How does a small protein grip a surface made largely of β-strands, where backbone groups need hydrogen-bond partners and small hydrophobic side chains lie among polar and charged ones? That is the problem posed by this site on a dystroglycan-type cadherin-like domain-containing protein from Massilia.

The target sequence, which may be one domain of the protein: MSLGTFTKQPIEKLDYDVLYDDWLTPGDGLGVVKVTIDKPGLTSPRQNVSSSALKVWIAGGTDGVTYKVTVTAETDDGRIKQDEFKIKVKEY

The starting design, a 94-residue minibinder: QFHQQQRNIAEAAKKLREVAADMEKNDGLDVKVEVNERRDGGRNVVSVLLEVAKKGAGPDDAVTALVNVKPKTTAATIFRRGKRALKVLKKDVQ

Computed backbone of the complex, before any changes:
């Protein structure tokens, strides 16, 4: 599912939250989360996971490039959900 | 409570680092296993960060996964999930 498109400048380091509360059933929670970026240059220097949320820090990127960040979450009960958001890098 | 979680994490991380070493020797990969601990709302939130790249590729070419560690998560569960995640990440870089 697309979670939106966000703009950042190359020097900025910003955090993005992915919330799973509405998708998770009672007693289930996040077990393993994978984060993938489709092109080099944009990095995730830090990620924090809990039972219901993922925080992804995004840094860098090349001016004029749009990146796709894909998050694949597997729960304790074995459910798998894939979400994505785009980062449009632009120098102002 | 916290002491048992710390022992479970240490045991699993040791085993995962052994798997990582084998991957580095046998598969031409750079593999990182890192335990991250944070306070969030007065609770310890613990994860195991797994990062895989082709040998000689920079960190920008790495793929990552996080294993969430809950207070009751056993060492066996951390290891099983971490080992499976490493296998998936290896496929992703190849």

Every structure and verdict here reflects how a structure prediction model sees the interface, and none comes from an experiment.

At the start, the binder's third strand pairs with the target strand running from G31 to V35, while its second helix faces target V32, K34, E74 and D76. Each round makes one substitution in the binder and compares the result with the best design so far.

Binder L89, in the second helix, rests against target K34. Is L to Y at position 89 expected to enhance or reduce affinity? It is expected to reduce it. The variant has no reliable placement on the target, so its contacts are unknown, but the larger aromatic ring may fit poorly beside the lysine.

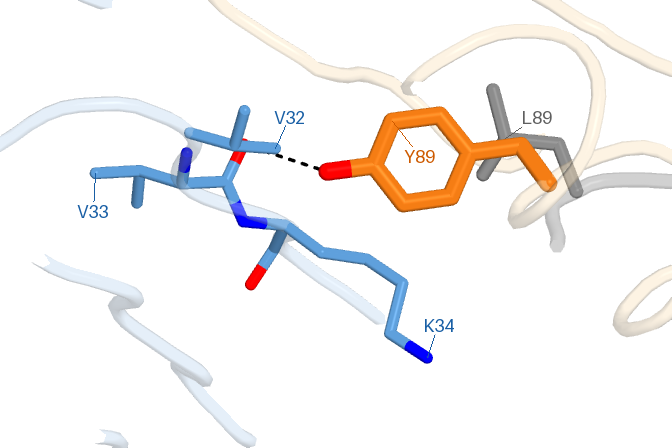
L to Y at position 89, with the old side chain gray, the new one orange, and target V32, V33 and K34 blue. Here and below, any dashes link polar atoms that lie close in one sampled model; the text follows the consensus of the predictions, so the two can differ.

In the same helix, D92 forms a salt bridge with target K34. Does D to Q at position 92 improve predicted binding? No, it makes it worse, and the bound arrangement becomes uncertain. Glutamine can hydrogen-bond but carries no charge, so losing the attraction to the lysine is a plausible cause.

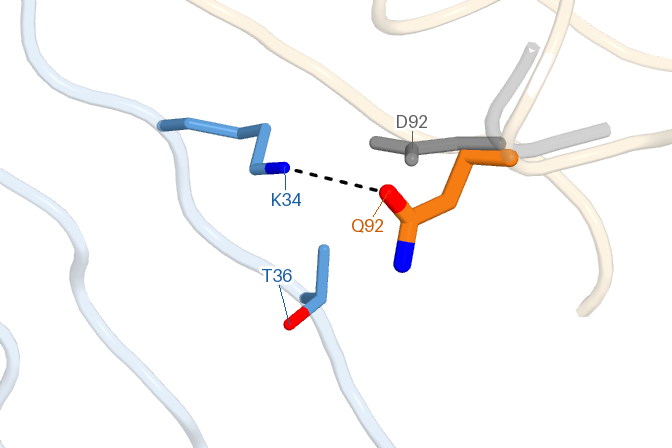
D to Q at position 92, with target K34 and T36.

Binder R81, also in that helix, lies against target V32 and D76 and forms a salt bridge with the latter. Should R to H at position 81 be considered a downgrade? Yes, a predicted downgrade. No dependable complex emerges, though a shorter, mostly neutral histidine would probably struggle to replace the charge pair.

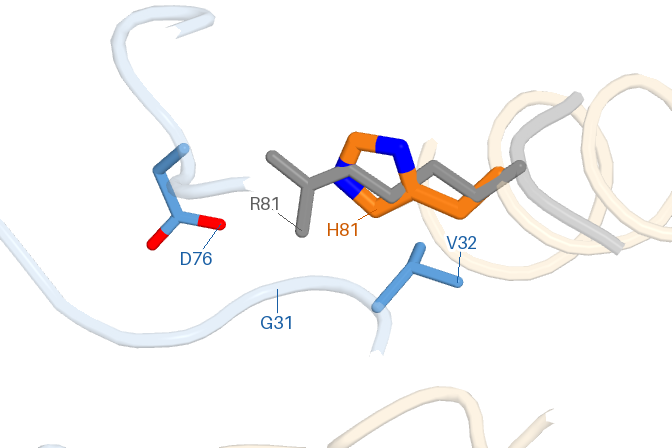
R to H at position 81, near target V32 and D76.

On the binder's third strand, N68 pairs its backbone with target G31, hydrogen-bonds to the backbone of target L30 and S50, and touches target V49. Is N to P at position 68 favourable or unfavourable for binding? Unfavourable, in the prediction, with no trustworthy binding geometry. Proline lacks both a backbone NH and a side-chain amide, so it probably disrupts this network.

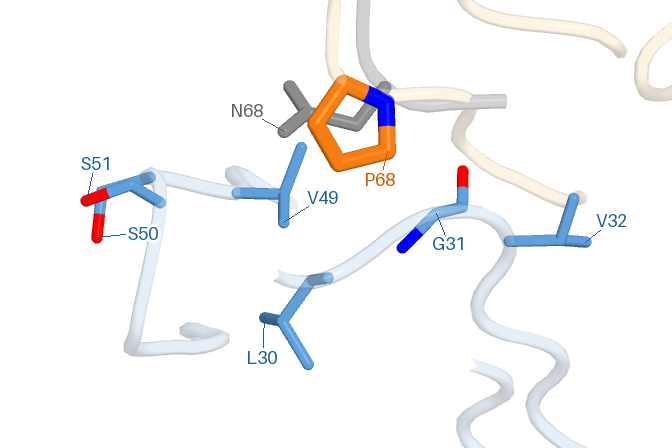
N to P at position 68, with target L30, G31, V49 and S50.

Suppose that same asparagine, with its bonds to target L30, G31 and S50, is changed from N to T at position 68. Would that be an upgrade? No, a predicted downgrade, again with unresolved contacts. Threonine suits strands and keeps the backbone NH, which suggests that the reach and hydrogen bonding of asparagine's side chain matter too.

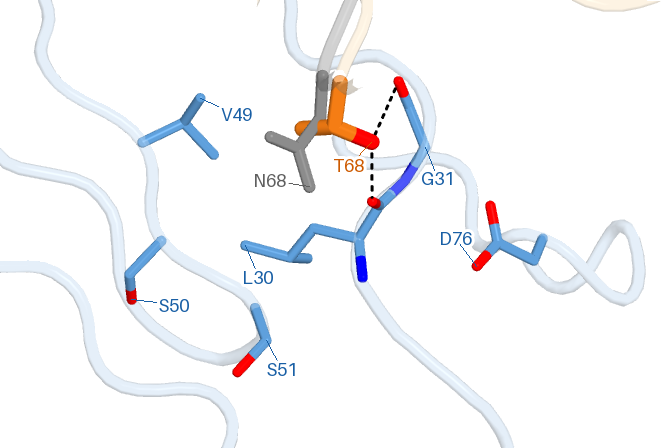
N to T at position 68, with target L30, G31 and S50.

Binder L66 pairs its backbone with target V33 and leans on target Q47 and V49. Is L to W at position 66 expected to raise or lower affinity? It is expected to lower it. The binder cannot be placed with confidence, perhaps because tryptophan is too bulky to sit here while the strands stay paired.

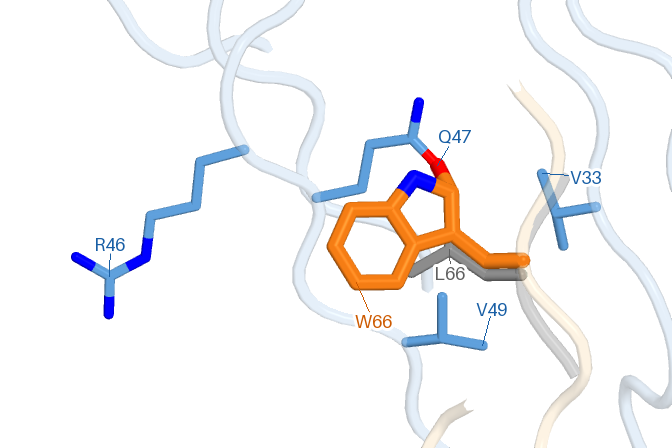
L to W at position 66, among target V33, Q47 and V49.

Next door, binder A65 touches target K34. Does A to W at position 65 improve binding? No, predicted binding worsens, and the new contacts remain uncertain. Binder L89 and D92 also meet this lysine, so a large ring may crowd the space. The starting design remains the best design so far.

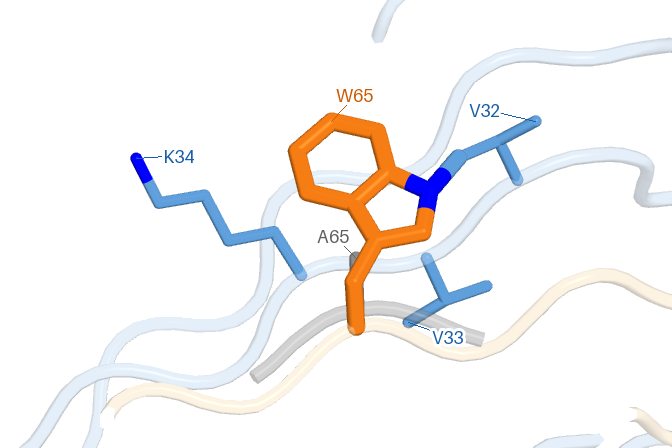
A to W at position 65, beside target V32, V33 and K34.

Binder T64, on the third strand, meets target V35 through backbone hydrogen bonding. Should T to I at position 64 count as a downgrade? No, it is a large predicted upgrade, and I64 is carried forward. Isoleucine keeps the backbone pairing and adds packing against target V35 and Q47, although binder L66 loses its contact with target V49. Like threonine, isoleucine has a branched shape that suits a strand, but its larger, nonpolar side chain probably covers this patch better.

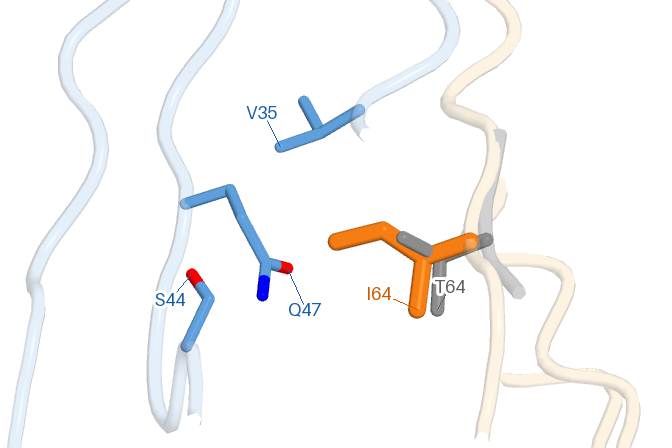
T to I at position 64, with target V35, S44 and Q47.

In this new design, L66 still pairs with target V33 and touches target Q47. Is L to N at position 66 favourable or unfavourable? It is predicted to be strongly unfavourable, leaving no reliable picture of the complex. Asparagine is close to leucine in size, so its polarity and weaker preference for strands are likelier causes than crowding.

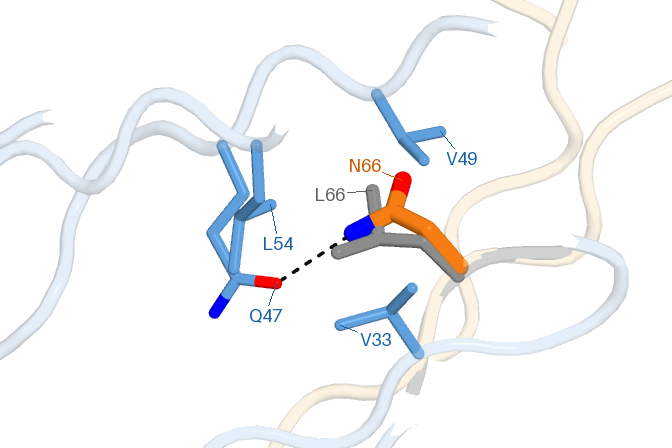
L to N at position 66, with target V33, Q47, V49 and L54.

Binder R81 continues to contact target V32 and form a salt bridge with target D76. Would swapping in R to N at position 81 be an upgrade? No, a computed downgrade. Asparagine retains the valine contact but loses the salt bridge. Together with the histidine result, this points to a need for arginine's charge and length.

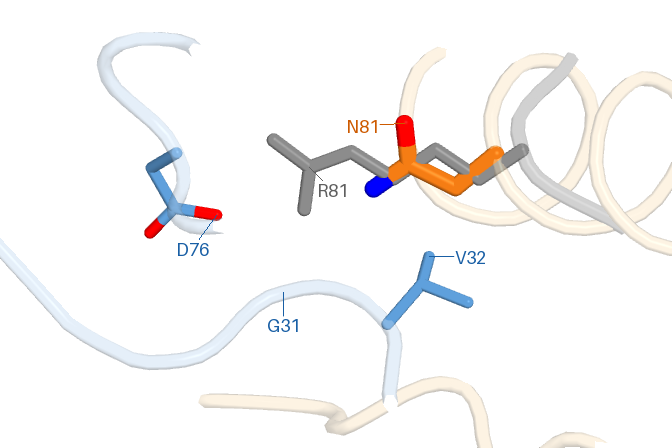
R to N at position 81, near target V32 and D76.

One helical turn along, binder R84 forms a salt bridge with target E74. Is R to A at position 84 expected to enhance or reduce affinity? It is expected to reduce it greatly. Alanine removes both the charge and most of the side chain, and without a dependable bound structure the contacts cannot tell us which loss matters.

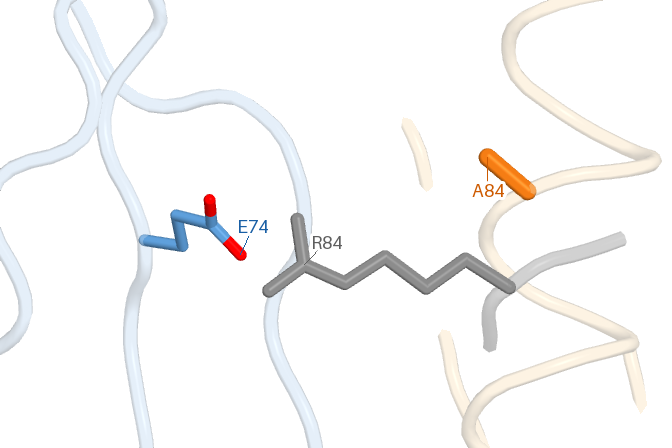
R to A at position 84, with target E74.

On the binder's first strand, R38 lies against target N48 and hydrogen-bonds to it. Does R to H at position 38 improve predicted binding? Yes, and H38 joins I64 in the best design so far. Histidine keeps the packing without the hydrogen bond, so the contacts alone do not explain the gain. A compact ring may cost less to hold in place than a flexible arginine.

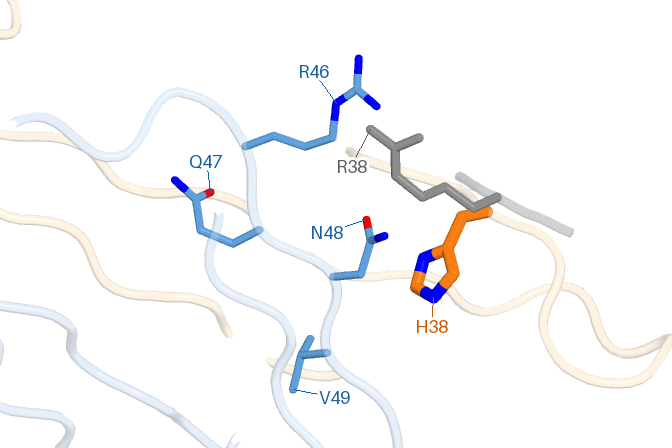
R to H at position 38, beside target Q47, N48 and V49.

Binder L66 now touches both target Q47 and V49 while pairing with target V33. Should L to R at position 66 be considered a downgrade? Yes, a large predicted downgrade. Arginine keeps the pairing and adds hydrogen bonds to the backbone and side chain of target Q47, but leaves target V49. Elsewhere, binder A65 gains contact with target K34, and binder V63 loses contact with target T36. The added bonds may not repay the cost of partly burying a charge where leucine fits.

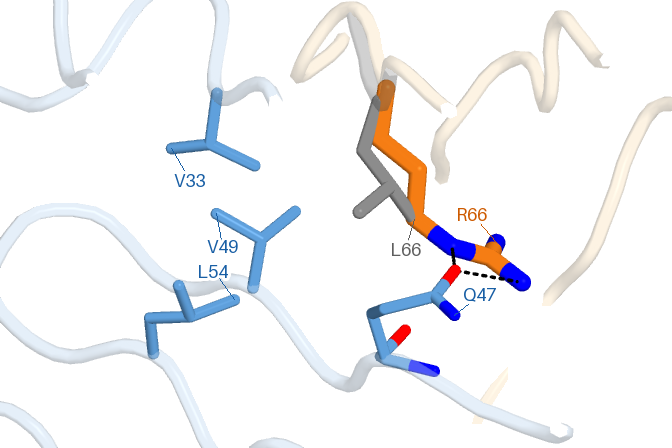
L to R at position 66, with target V33, Q47, V49 and L54.

In a binder loop, K70 hydrogen-bonds to the backbone of target L30 and forms a salt bridge with target D76. Is K to V at position 70 favourable or unfavourable for binding? Unfavourable, as modelled. Valine only grazes target S51, and its inability to make either polar interaction probably accounts for the decline.

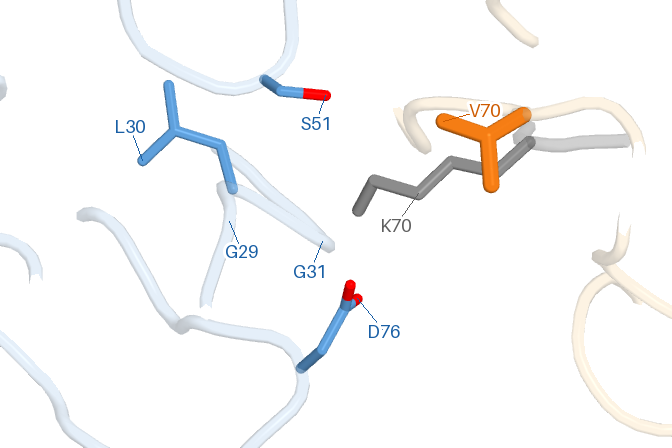
K to V at position 70, with target L30, S51 and D76.

Suppose the lysine linking target L30 and D76 is instead changed from K to H at position 70. Would that be an upgrade? No, a predicted downgrade. Histidine sits against target S51 and hydrogen-bonds to target D76, but the salt bridge and the bond to the target backbone are gone. Polarity alone seems a poor replacement for a long, charged side chain.

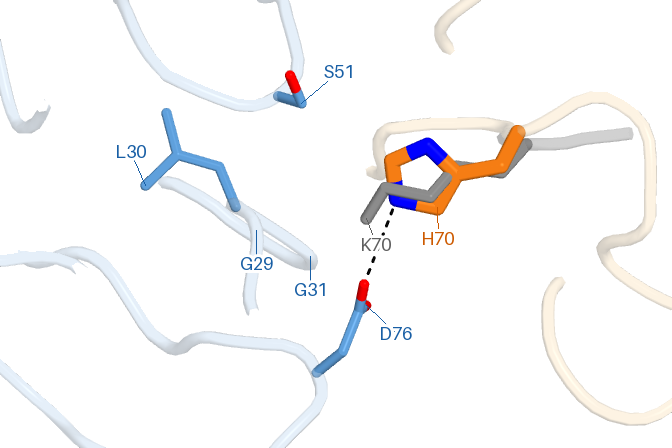
K to H at position 70, with target L30, S51 and D76.

Binder R84 still has its salt bridge to target E74. Is R to N at position 84 expected to enhance or reduce affinity? It is expected to do neither, and arginine stays. Asparagine makes no lasting contact with the target, so the salt bridge appears dispensable here. The contacts do not explain why alanine fares so much worse. A polar surface may help, though the two rounds also differ at binder position 38.

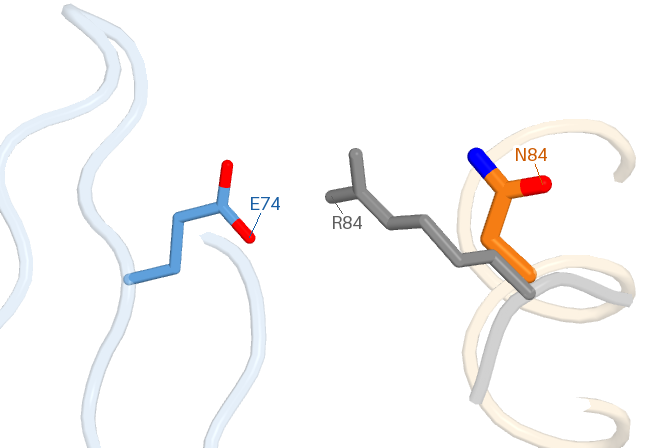
R to N at position 84, with target E74.

In the loop before the binder's third strand, D61 only brushes target P40. Does D to R at position 61 improve predicted binding? Yes, and R61 is carried forward. Arginine settles against the proline, while binder D60 gains contact with it and a hydrogen bond to the backbone of target G41. Binder V88 loses its contact with target K34. The longer side chain probably helps seat the loop, and no new salt bridge appears.

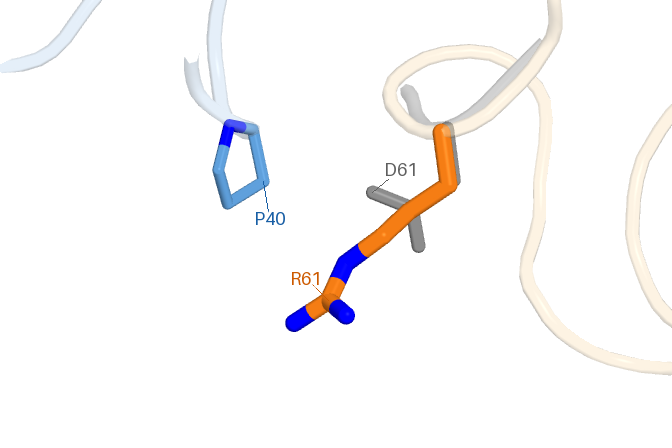
D to R at position 61, beside target P40.

In the same loop, binder P59 makes only glancing contact with target T43. Should P to H at position 59 count as a downgrade? Yes, a predicted downgrade. Histidine makes fuller contact with the threonine and binder V88 regains target K34, but binder D60 no longer rests against target G41. Proline's rigidity may hold the loop in a shape worth more than the added contacts.

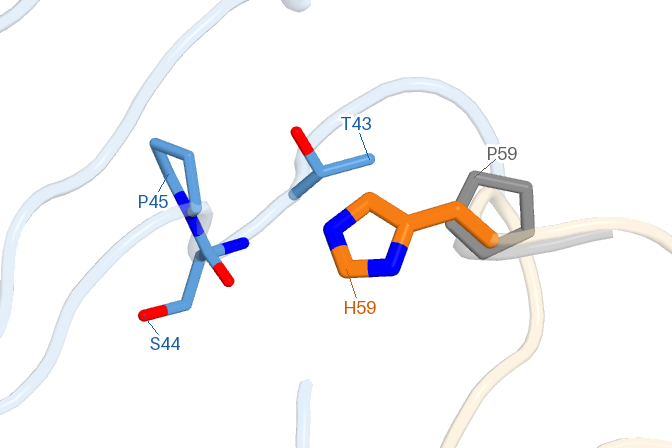
P to H at position 59, with target T43, S44 and P45.

The best design overall combines T to I at position 64, R to H at position 38 and D to R at position 61. It is predicted to bind far better than the start, and its interface is modelled with confidence.

Its sequence: QFHQQQRNIAEAAKKLREVAADMEKNDGLDVKVEVNEHRDGGRNVVSVLLEVAKKGAGPDRAVIALVNVKPKTTAATIFRRGKRALKVLKKDVQ

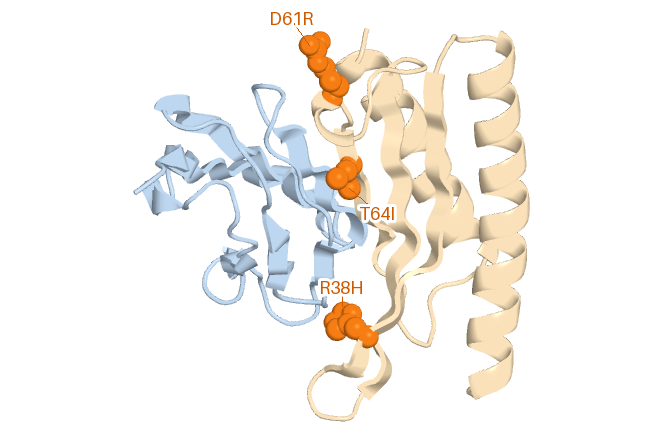
The final complex, with the target pale blue, the binder pale orange and the side chains that differ from the start as orange spheres.

What, then, does this target want from a binder? The predictions favour a strand whose positions 64, 66 and 68 pair with the backbone of target V35, V33 and G31. They prefer medium-sized hydrophobic side chains facing target Q47, with isoleucine at 64 giving the largest gain and leucine best at 66. At 68 they prefer asparagine, which also reaches the backbone of target L30 and S50.

Around that strand, they favour long positive side chains at binder positions 70 and 81 for target D76, and binder L89 and a negative D92 for target K34. Binder H38 suits target N48, and a loop containing P59, D60 and R61 suits the region around target P40 and G41. Binder position 84 accepts arginine or asparagine, but fares badly with alanine.

The predictions argue against large aromatic rings at binder positions 65, 66 and 89, polar or charged replacements at 66, proline or threonine at 68, and removing the charge at 70, 81 or 92. As the variants at 66 and 59 show, a side chain can add hydrogen bonds or contacts and still lower predicted affinity.